Tuning a nanobody against a YolD-like family protein

The surface this nanobody covers on its target, a YolD-like family protein from the Terrabacteria group, is one face of a helix and the strands and loops beside it. The helix is acidic at one end and more mixed further along, where its leucines join nearby hydrophobic side chains in a greasy patch.

Target sequence: MHNYVDRGIIKWAPFDALVGYQGLLSELRYKLGKKDKPLLSEDQFEELNRTLNFVYHHQIEIIVEYYHDGYTKTSYGKIKRLDFIHKQIILSTYEKIDSTSILDLTYS

Starting nanobody: QLQLVESGGGLVQAGGSMRLSCAASRNIDLYDMGWHRQAPGKQRELVAKIDLDEANYADSVKGRFTISRDNTKNTVYLQMNSLKVEDTAVYYCAARDFLGRDLYWGQGTQVTVSS

This is the structural model for those sequences.
């Protein structure tokens, strides 16, 4: 493919079309990679409940693993607040995570 | 599974008081606890609820009913004062966990207010 050679300065025609095509491919791959939310066992739920209660009351820094839009994500911090109205934990970084999306809580 | 058992219901005269208890089978620290009631021929309605710090009440019971919790005993209470005939209903304890999605119900306790 010889078109690899220097297209960078011709913005308003083939380069813009190529960039748009790559964006569409990236969006499709993102959507196709989504997985269903993992189901927690009763034992896992009970352990999460105990861990959350412990780390909140003792203000321990944690790693939160949670599900968002097809992917598992992680965040770090202390739990600043438990918002029962919106069903969210609020981390010391002010990040809000839906409590029902939490998969695991760990600390050292 | 979280199990809830209500007690303390019965017959009481209007103007009287009664205290309902709800014992939970495990720690309830991270649960929204509440009381609902269902009068004959009516839909079940929220009476009071309590999370870690805050209690909320239906307008019809404000100033007369008080919800409280004792997390060391895994128990929630509903103190009902100045009872009216329209408070007659089956009272249900309910719990919704902070982490999960399930709503748990007790089997209910009958409260009958006679004039």
């Amino acid at each position: 493919m010889h078109n690899y050679v220097d297209r960078g300065i011709i913005k308003w025609a083939p380069f813009d079309a190529l960039v748009g095509y790559q964006g569409l491919l990236s969006e499709l791959r993102y959507k196709l990679g989504k997985k269903d939310k993992p189901l927690l066992s009763e034992d896992q739920f009970e352990e999460l409940n105990r861990t959350l209660n412990f780390v909140y009351h003792h203000q321990i820094e944690i790693i939160v693993e949670y599900y968002h839009d097809g992917y598992t994500k992680t965040s770090y911090g202390k739990i600043k607040r438990l918002d029962f109205i919106h069903k969210q934990i609020i981390l010391s970084t002010y990040e809000k995570i839906d409590s029902t999306s939490i998969l695991d809580l760990t600390y050292s | 599974q979280l199990q809830l058992v209500e007690s303390g219901g019965g017959l009481v005269q209007a103007g009287g008081s009664m205290r309902l208890s709800c014992a939970a089978s495990r720690n309830i620290d991270l649960y929204d606890m509440g009381w609902h009631r269902q009068a004959p021929g009516k839909q079940r309605e929220l009476v009071a609820k309590i999370d870690l710090d805050e209690a909320n009440y239906a307008d019809s019971v404000k100033g007369r009913f008080t919800i409280s919790r004792d997390n060391t005993k895994n128990t929630v209470y509903l103190q009902m004062n100045s009872l009216k005939v329209e408070d007659t209903a089956v009272y249900y304890c309910a719990a919704r966990d902070f982490l999960g999605r399930d709503l748990y119900w007790g089997q209910g306790t009958q409260v009958t207010v006679s004039s």

All structures and outcomes here come from a structure prediction model rather than from measurement, and real binding may differ. Residues are numbered sequentially along each chain, without an antibody numbering scheme. Every substitution is in the binder, whose three binding loops are CDR1, CDR2 and CDR3. Each mutant is built on the running best and compared with it.

Do D to T at position 32 and D to R at position 102 compromise recognition of the target? In CDR1, D32 forms a salt bridge with the target's K87, while D102 in CDR3 has no steady partner. No, predicted recognition improves, and this mutant becomes the running best. T32 only grazes the target's F84, but R102 forms a salt bridge with its E42. A positive charge probably suits the acidic end of the helix, though the two effects cannot be separated.

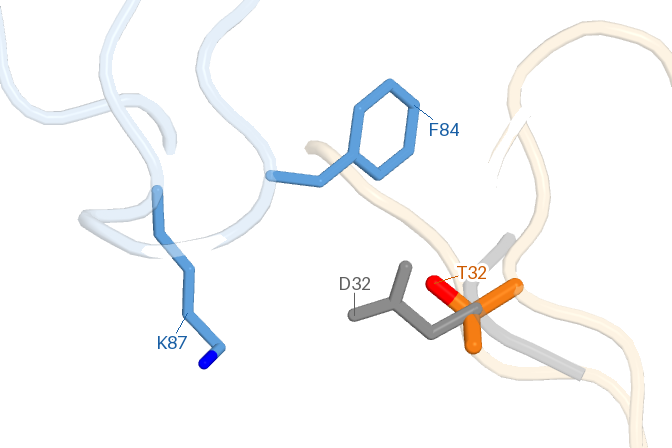
D to T at position 32 near the target's F84 and K87, with the old side chain gray, the new one orange and target residues blue. The close-ups each come from a single predicted structure, whose polar contacts are dashed; the description keeps to bonds found in a majority of the models.

With L to Y at position 30 and D to M at position 51, does the binder hold on as well as before? L30 in CDR1 rests against the target's L52, N53 and L82, and D51 in CDR2 against its F84. No, it is predicted to hold on far less well. No reliable bound arrangement emerges, so crowding by the larger tyrosine is only a guess.

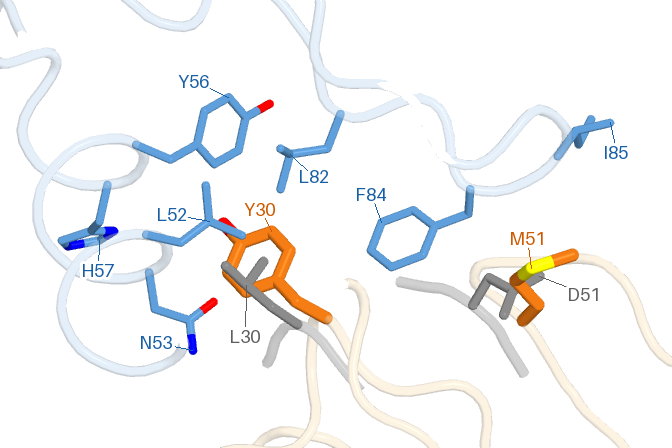
L to Y at position 30 and D to M at position 51, with the target's L52, N53, L82 and F84.

Could R to Y at position 26 and L to I at position 30 boost affinity? In CDR1, R26 pairs with the target's E46 but sits near its positive R50, while L30 meets its L52, N53 and L82. Yes, predicted binding rises sharply, and both are carried forward. Y26 lies against the target's R50, and I30 adds its Y56 and a backbone hydrogen bond to its N53. Less charge repulsion and a better seated loop may both contribute.

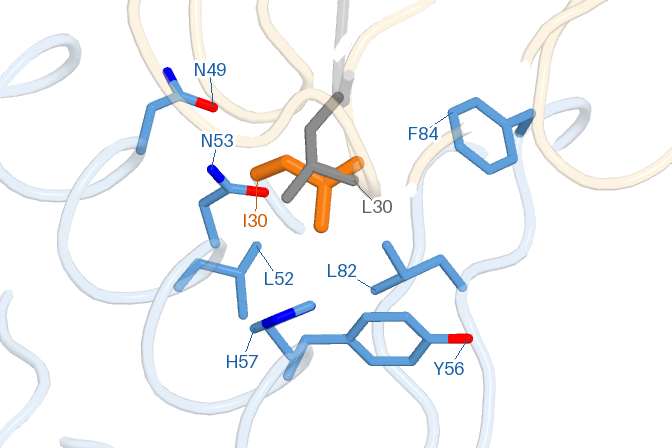
L to I at position 30, with the target's L52, N53, Y56 and L82.

Do T to D at position 32 and L to S at position 99 compromise recognition? T32 brushes the target's F84, while L99 in CDR3 nestles among its L48, N49, L52 and S99. Yes, predicted recognition suffers badly, and the binder cannot be placed with confidence. The starting design accommodates D32, so losing the hydrophobic leucine is the likelier cause, though unproven.

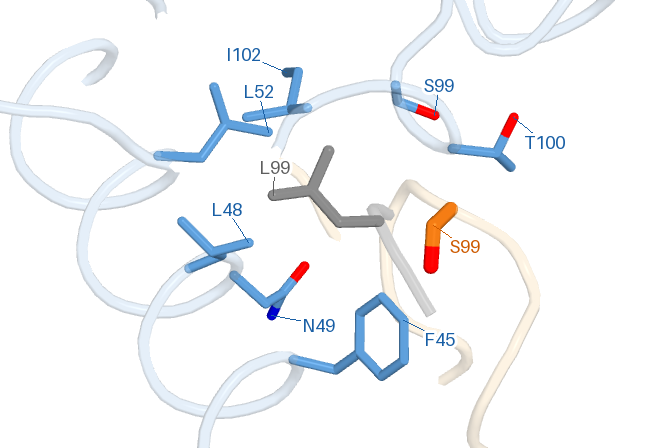
L to S at position 99, with the target's L48, N49, L52 and S99.

Does the mutant with Y to F at position 31 and G to A at position 100 keep its grip? Y31 in CDR1 leans on the target's N53, and G100 in CDR3 skims its F45 and N49. No, the modelled grip is much weaker. F31 makes only faint contact and A100 nothing steady. The missing hydroxyl may matter, or the added methyl may strain CDR3.

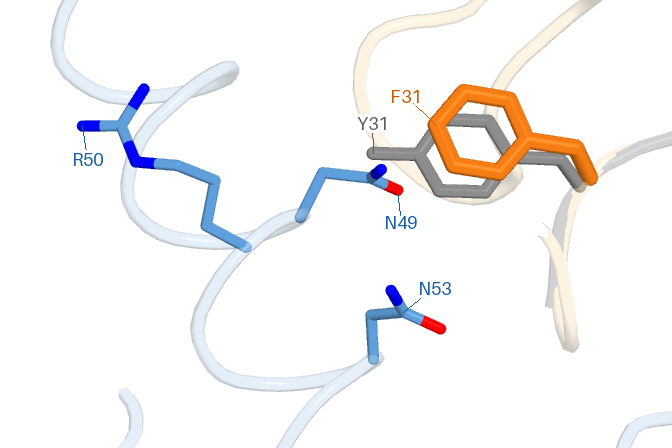
Y to F at position 31, with the target's N49, R50 and N53.

Could Y to N at position 31 and F to M at position 98 strengthen binding? Y31 touches the target's N53, while F98 in CDR3 contacts its L52, S99 and much of the stretch from L82 to Q88. No, computed binding falls steeply, leaving no trustworthy structure. Removing two aromatic rings plausibly costs too much packing.

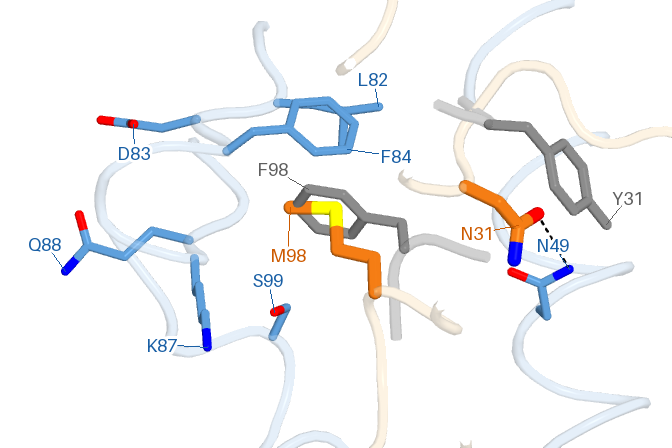
F to M at position 98 and Y to N at position 31, with the target's N49, L82, F84 and K87.

Does I to L at position 30, on its own, compromise recognition? I30 sits against the target's L52, N53, Y56 and L82. Yes, predicted recognition is severely compromised. Leucine keeps those neighbours, but the backbone hydrogen bonds from binder positions 27 and 30 to the target's N53 disappear. Isoleucine branches closer to the backbone and may hold CDR1 in a shape that allows them.

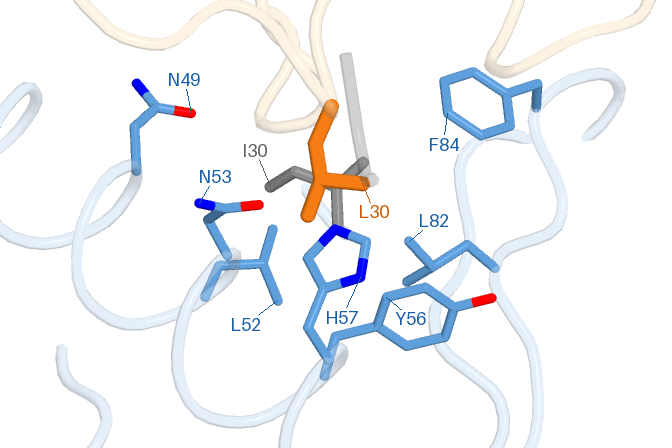
I to L at position 30, with the target's L52, N53, Y56 and L82.

With D to Q at position 51 and Y to H at position 104, does the binder still hold on? D51 rests on the target's F84, and Y104 in CDR3 just reaches its E46. Yes, about as well in the prediction, and the running best is unchanged. Both new residues keep the old contacts, suggesting that these positions have some latitude.

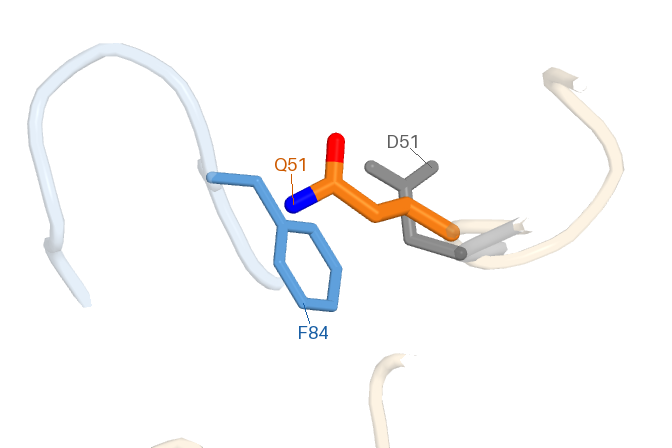
D to Q at position 51, beside the target's F84.

Could D to K at position 97 boost affinity? This CDR3 aspartate hydrogen bonds to the target's N49. No, it is expected to reduce binding. K97 gains a salt bridge with the target's E46, but the binder's I30 loses its backbone hydrogen bond, and its D29 and L52 leave the target's Y56. The new charge pair may come at the cost of fit elsewhere.

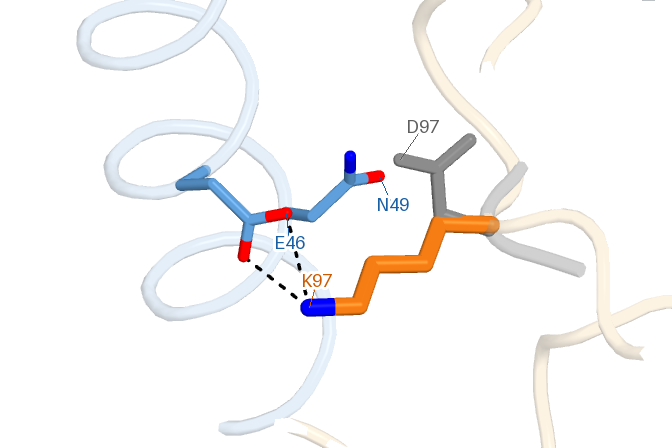
D to K at position 97, with the target's E46 and N49.

Does G to N at position 100 compromise recognition? The glycine makes only glancing contact with the target's F45 and N49. Yes, predicted recognition declines. N100 finds no steady partner, so contacts explain little. The loop may need a backbone shape that comes most easily to glycine.

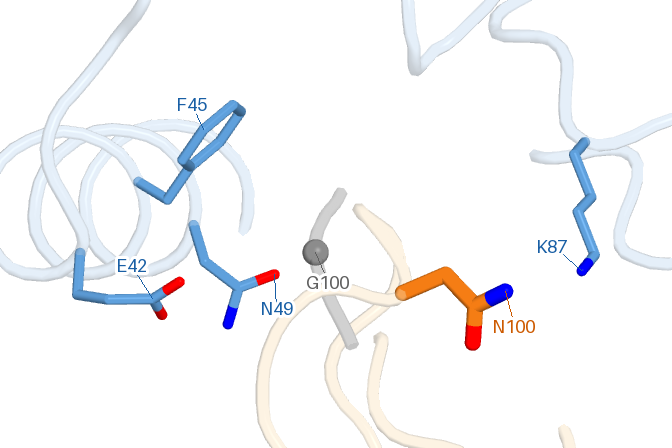
G to N at position 100, with the target's E42, F45, N49 and K87.

Does the mutant with D to G at position 97 hold on as well as before? D97 lies against the target's N49 and hydrogen bonds to it. Yes, and it is predicted to hold on better, becoming the running best. G97 hardly meets that asparagine, but the binder's R101 and R102 gain backbone hydrogen bonds to the target's E42, and its F98 reaches the target's I89. Glycine probably lets CDR3 settle more closely.

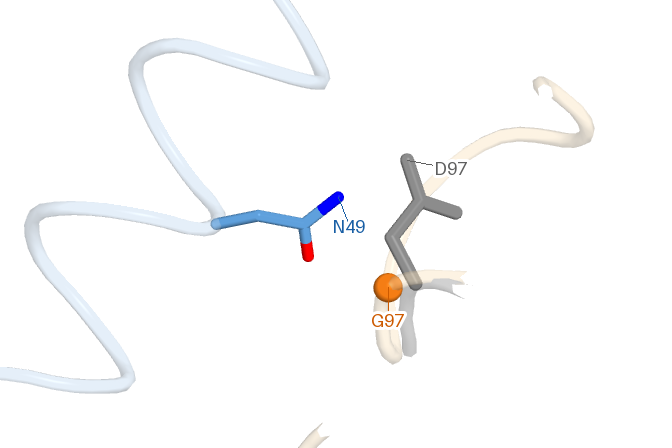
D to G at position 97, beside the target's N49.

Could L to K at position 52 and G to L at position 97 tighten binding? The binder's L52, in CDR2, lies on the target's Y56 and F84, while G97 grazes its N49. No, modelled binding weakens. L97 presses on the target's N49, but K52 loses its Y56, and CDR1 gives up hydrogen bonds to its N53. Either a charge beside the aromatic rings or a stiffer CDR3 could be responsible.

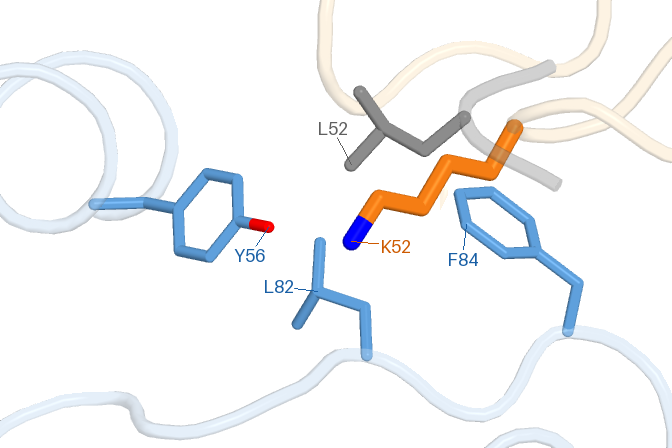
L to K at position 52, with the target's Y56, L82 and F84.

Does L to Y at position 99 compromise recognition? L99 fits among the target's F45, L48, N49, L52 and S99. Yes, recognition is predicted to suffer. Tyrosine reaches the target's I102 but loses its L52, suggesting that this hollow suits a compact hydrophobic side chain better than a long ring.

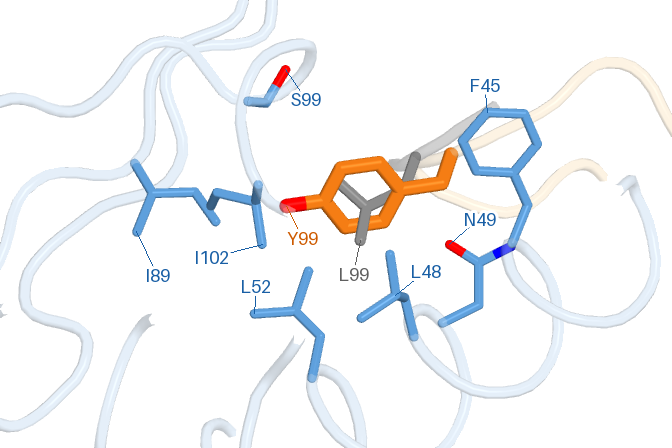
L to Y at position 99, with the target's F45, L48, L52 and I102.

With N to S at position 27, does the binder keep its hold? This CDR1 asparagine bonds to the target's N53 through both backbone and side chain. Yes, the computed hold is about the same, and the running best keeps N27. Serine retains a hydrogen bond to that residue, which may be enough.

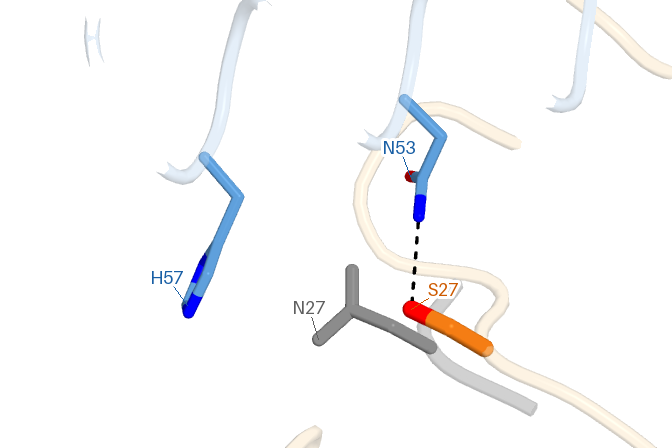
N to S at position 27, with the target's N53 and H57.

Could F to N at position 98 raise affinity? The ring has many target neighbours, including L52, L82, F84, K87 and I89. No, predicted binding drops. N98 hydrogen bonds to the target's S99 and still meets its L52, but loses the whole stretch from L82 to I89. A polar bond apparently cannot replace that packing.

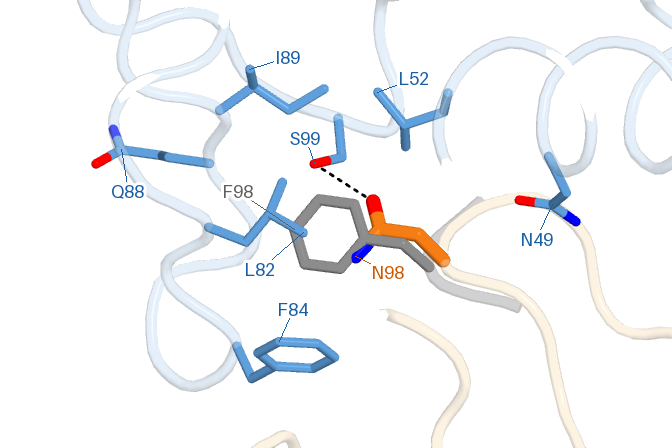
F to N at position 98, with the target's L52, L82, F84 and S99.

Do I to E at position 28 and G to K at position 100 compromise recognition? I28 in CDR1 lightly touches the target's N53, as G100 does its E42 and F45. Yes, predicted recognition is far poorer, with no dependable placement of the binder. This fits a need for glycine at 100, although E28 may share the blame.

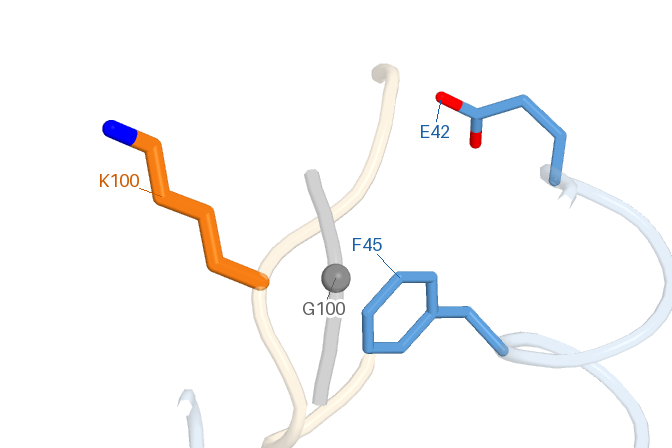
G to K at position 100, with the target's E42 and F45.

Does the mutant with Y to F at position 26 hold on as well as before? Y26 rests against the target's R50. Yes, and better according to the prediction, so it becomes the running best. F26 has no steady target contact, and CDR1 trades several hydrogen bonds to the target's N53 for contacts with its Y56 and H57. The benefit seems indirect, perhaps a shift of the loop.

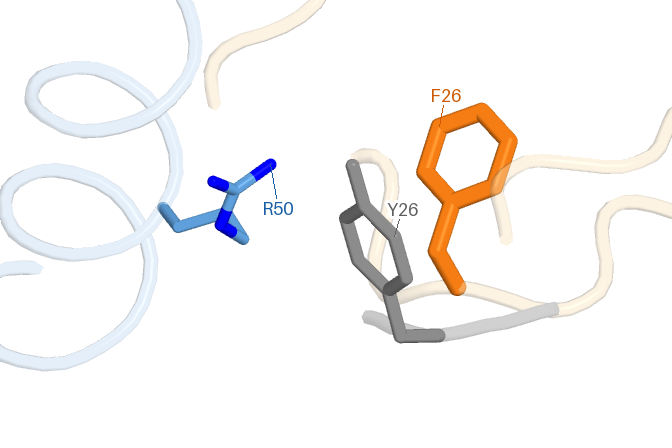
Y to F at position 26, near the target's R50.

Could N to Q at position 27 boost affinity? N27 now touches and hydrogen bonds to the target's N53 and H57. No, binding is expected to fall. Q27 keeps only a faint contact with the target's N53. Since serine is tolerated in an earlier background, glutamine is probably too long.

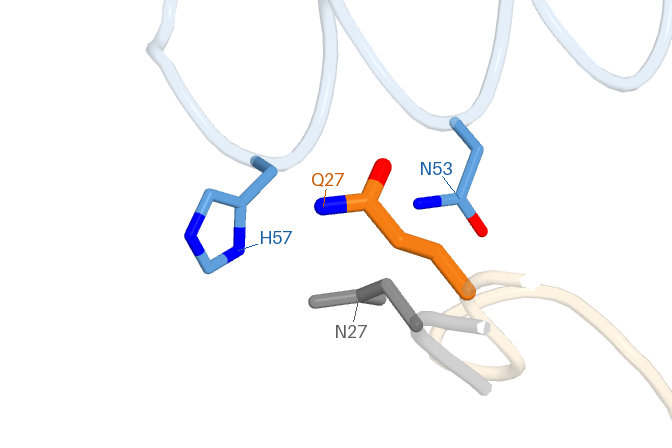
N to Q at position 27, with the target's N53 and H57.

Do I to D at position 30 and R to D at position 102 compromise recognition? I30 contacts the target's N49, L52, N53, Y56 and L82, while R102 lies along its E42 and E46 and forms a salt bridge with its D43. Yes, predicted recognition worsens. D30 hydrogen bonds to the target's N53 but leaves its L52 and Y56, and D102 sits near its negative E42. Lost packing and repulsion are both plausible causes.

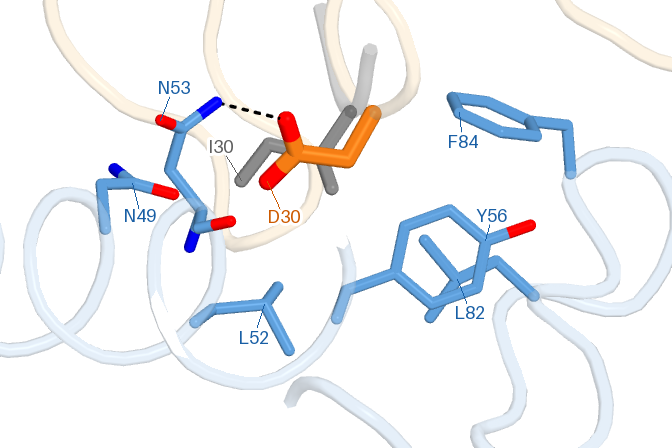
I to D at position 30, with the target's L52, N53, Y56 and L82.

The best design overall carries R to F at position 26, L to I at position 30, D to T at position 32, D to G at position 97 and D to R at position 102. It is predicted to bind far better than the start, with a confidently modelled interface.

Final sequence: QLQLVESGGGLVQAGGSMRLSCAASFNIDIYTMGWHRQAPGKQRELVAKIDLDEANYADSVKGRFTISRDNTKNTVYLQMNSLKVEDTAVYYCAARGFLGRRLYWGQGTQVTVSS

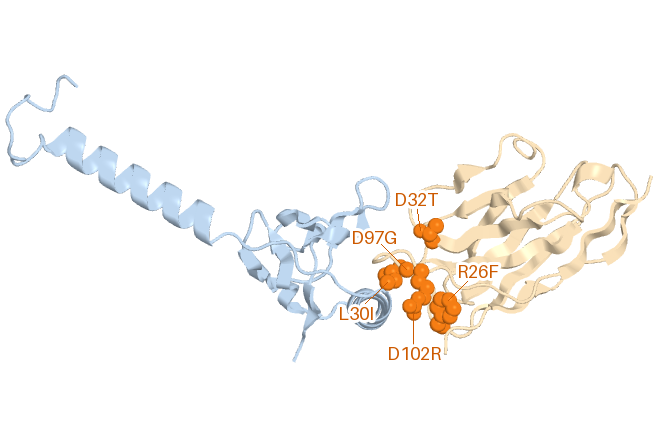
The final complex, with the target pale blue, the binder pale orange and side chains that differ from the start as orange spheres.

The predictions favor a hydrophobic centre built from the binder's I30, F98 and L99, gathered around the target's L52. Shape matters as well as greasiness: isoleucine beats leucine at 30, phenylalanine beats asparagine at 98, and leucine beats tyrosine at 99. Beside this centre, the binder's L52 covers the target's Y56 and F84, and a short polar residue at binder position 27 suits the target's N53 and H57. At the acidic end of the helix, the favored designs set the binder's R101 and R102 against the target's E42, D43 and E46.

The predictions also favor glycine at binder positions 97 and 100 and phenylalanine at 26, which make little contact and probably act through loop shape. Positions 51 and 104 look more forgiving, while Y31, changed only in paired mutants that fare badly, is safest kept. The choices to avoid are polar side chains in the hydrophobic centre, a longer residue at 27, any side chain at 100 and negative charge facing the target's acidic patch.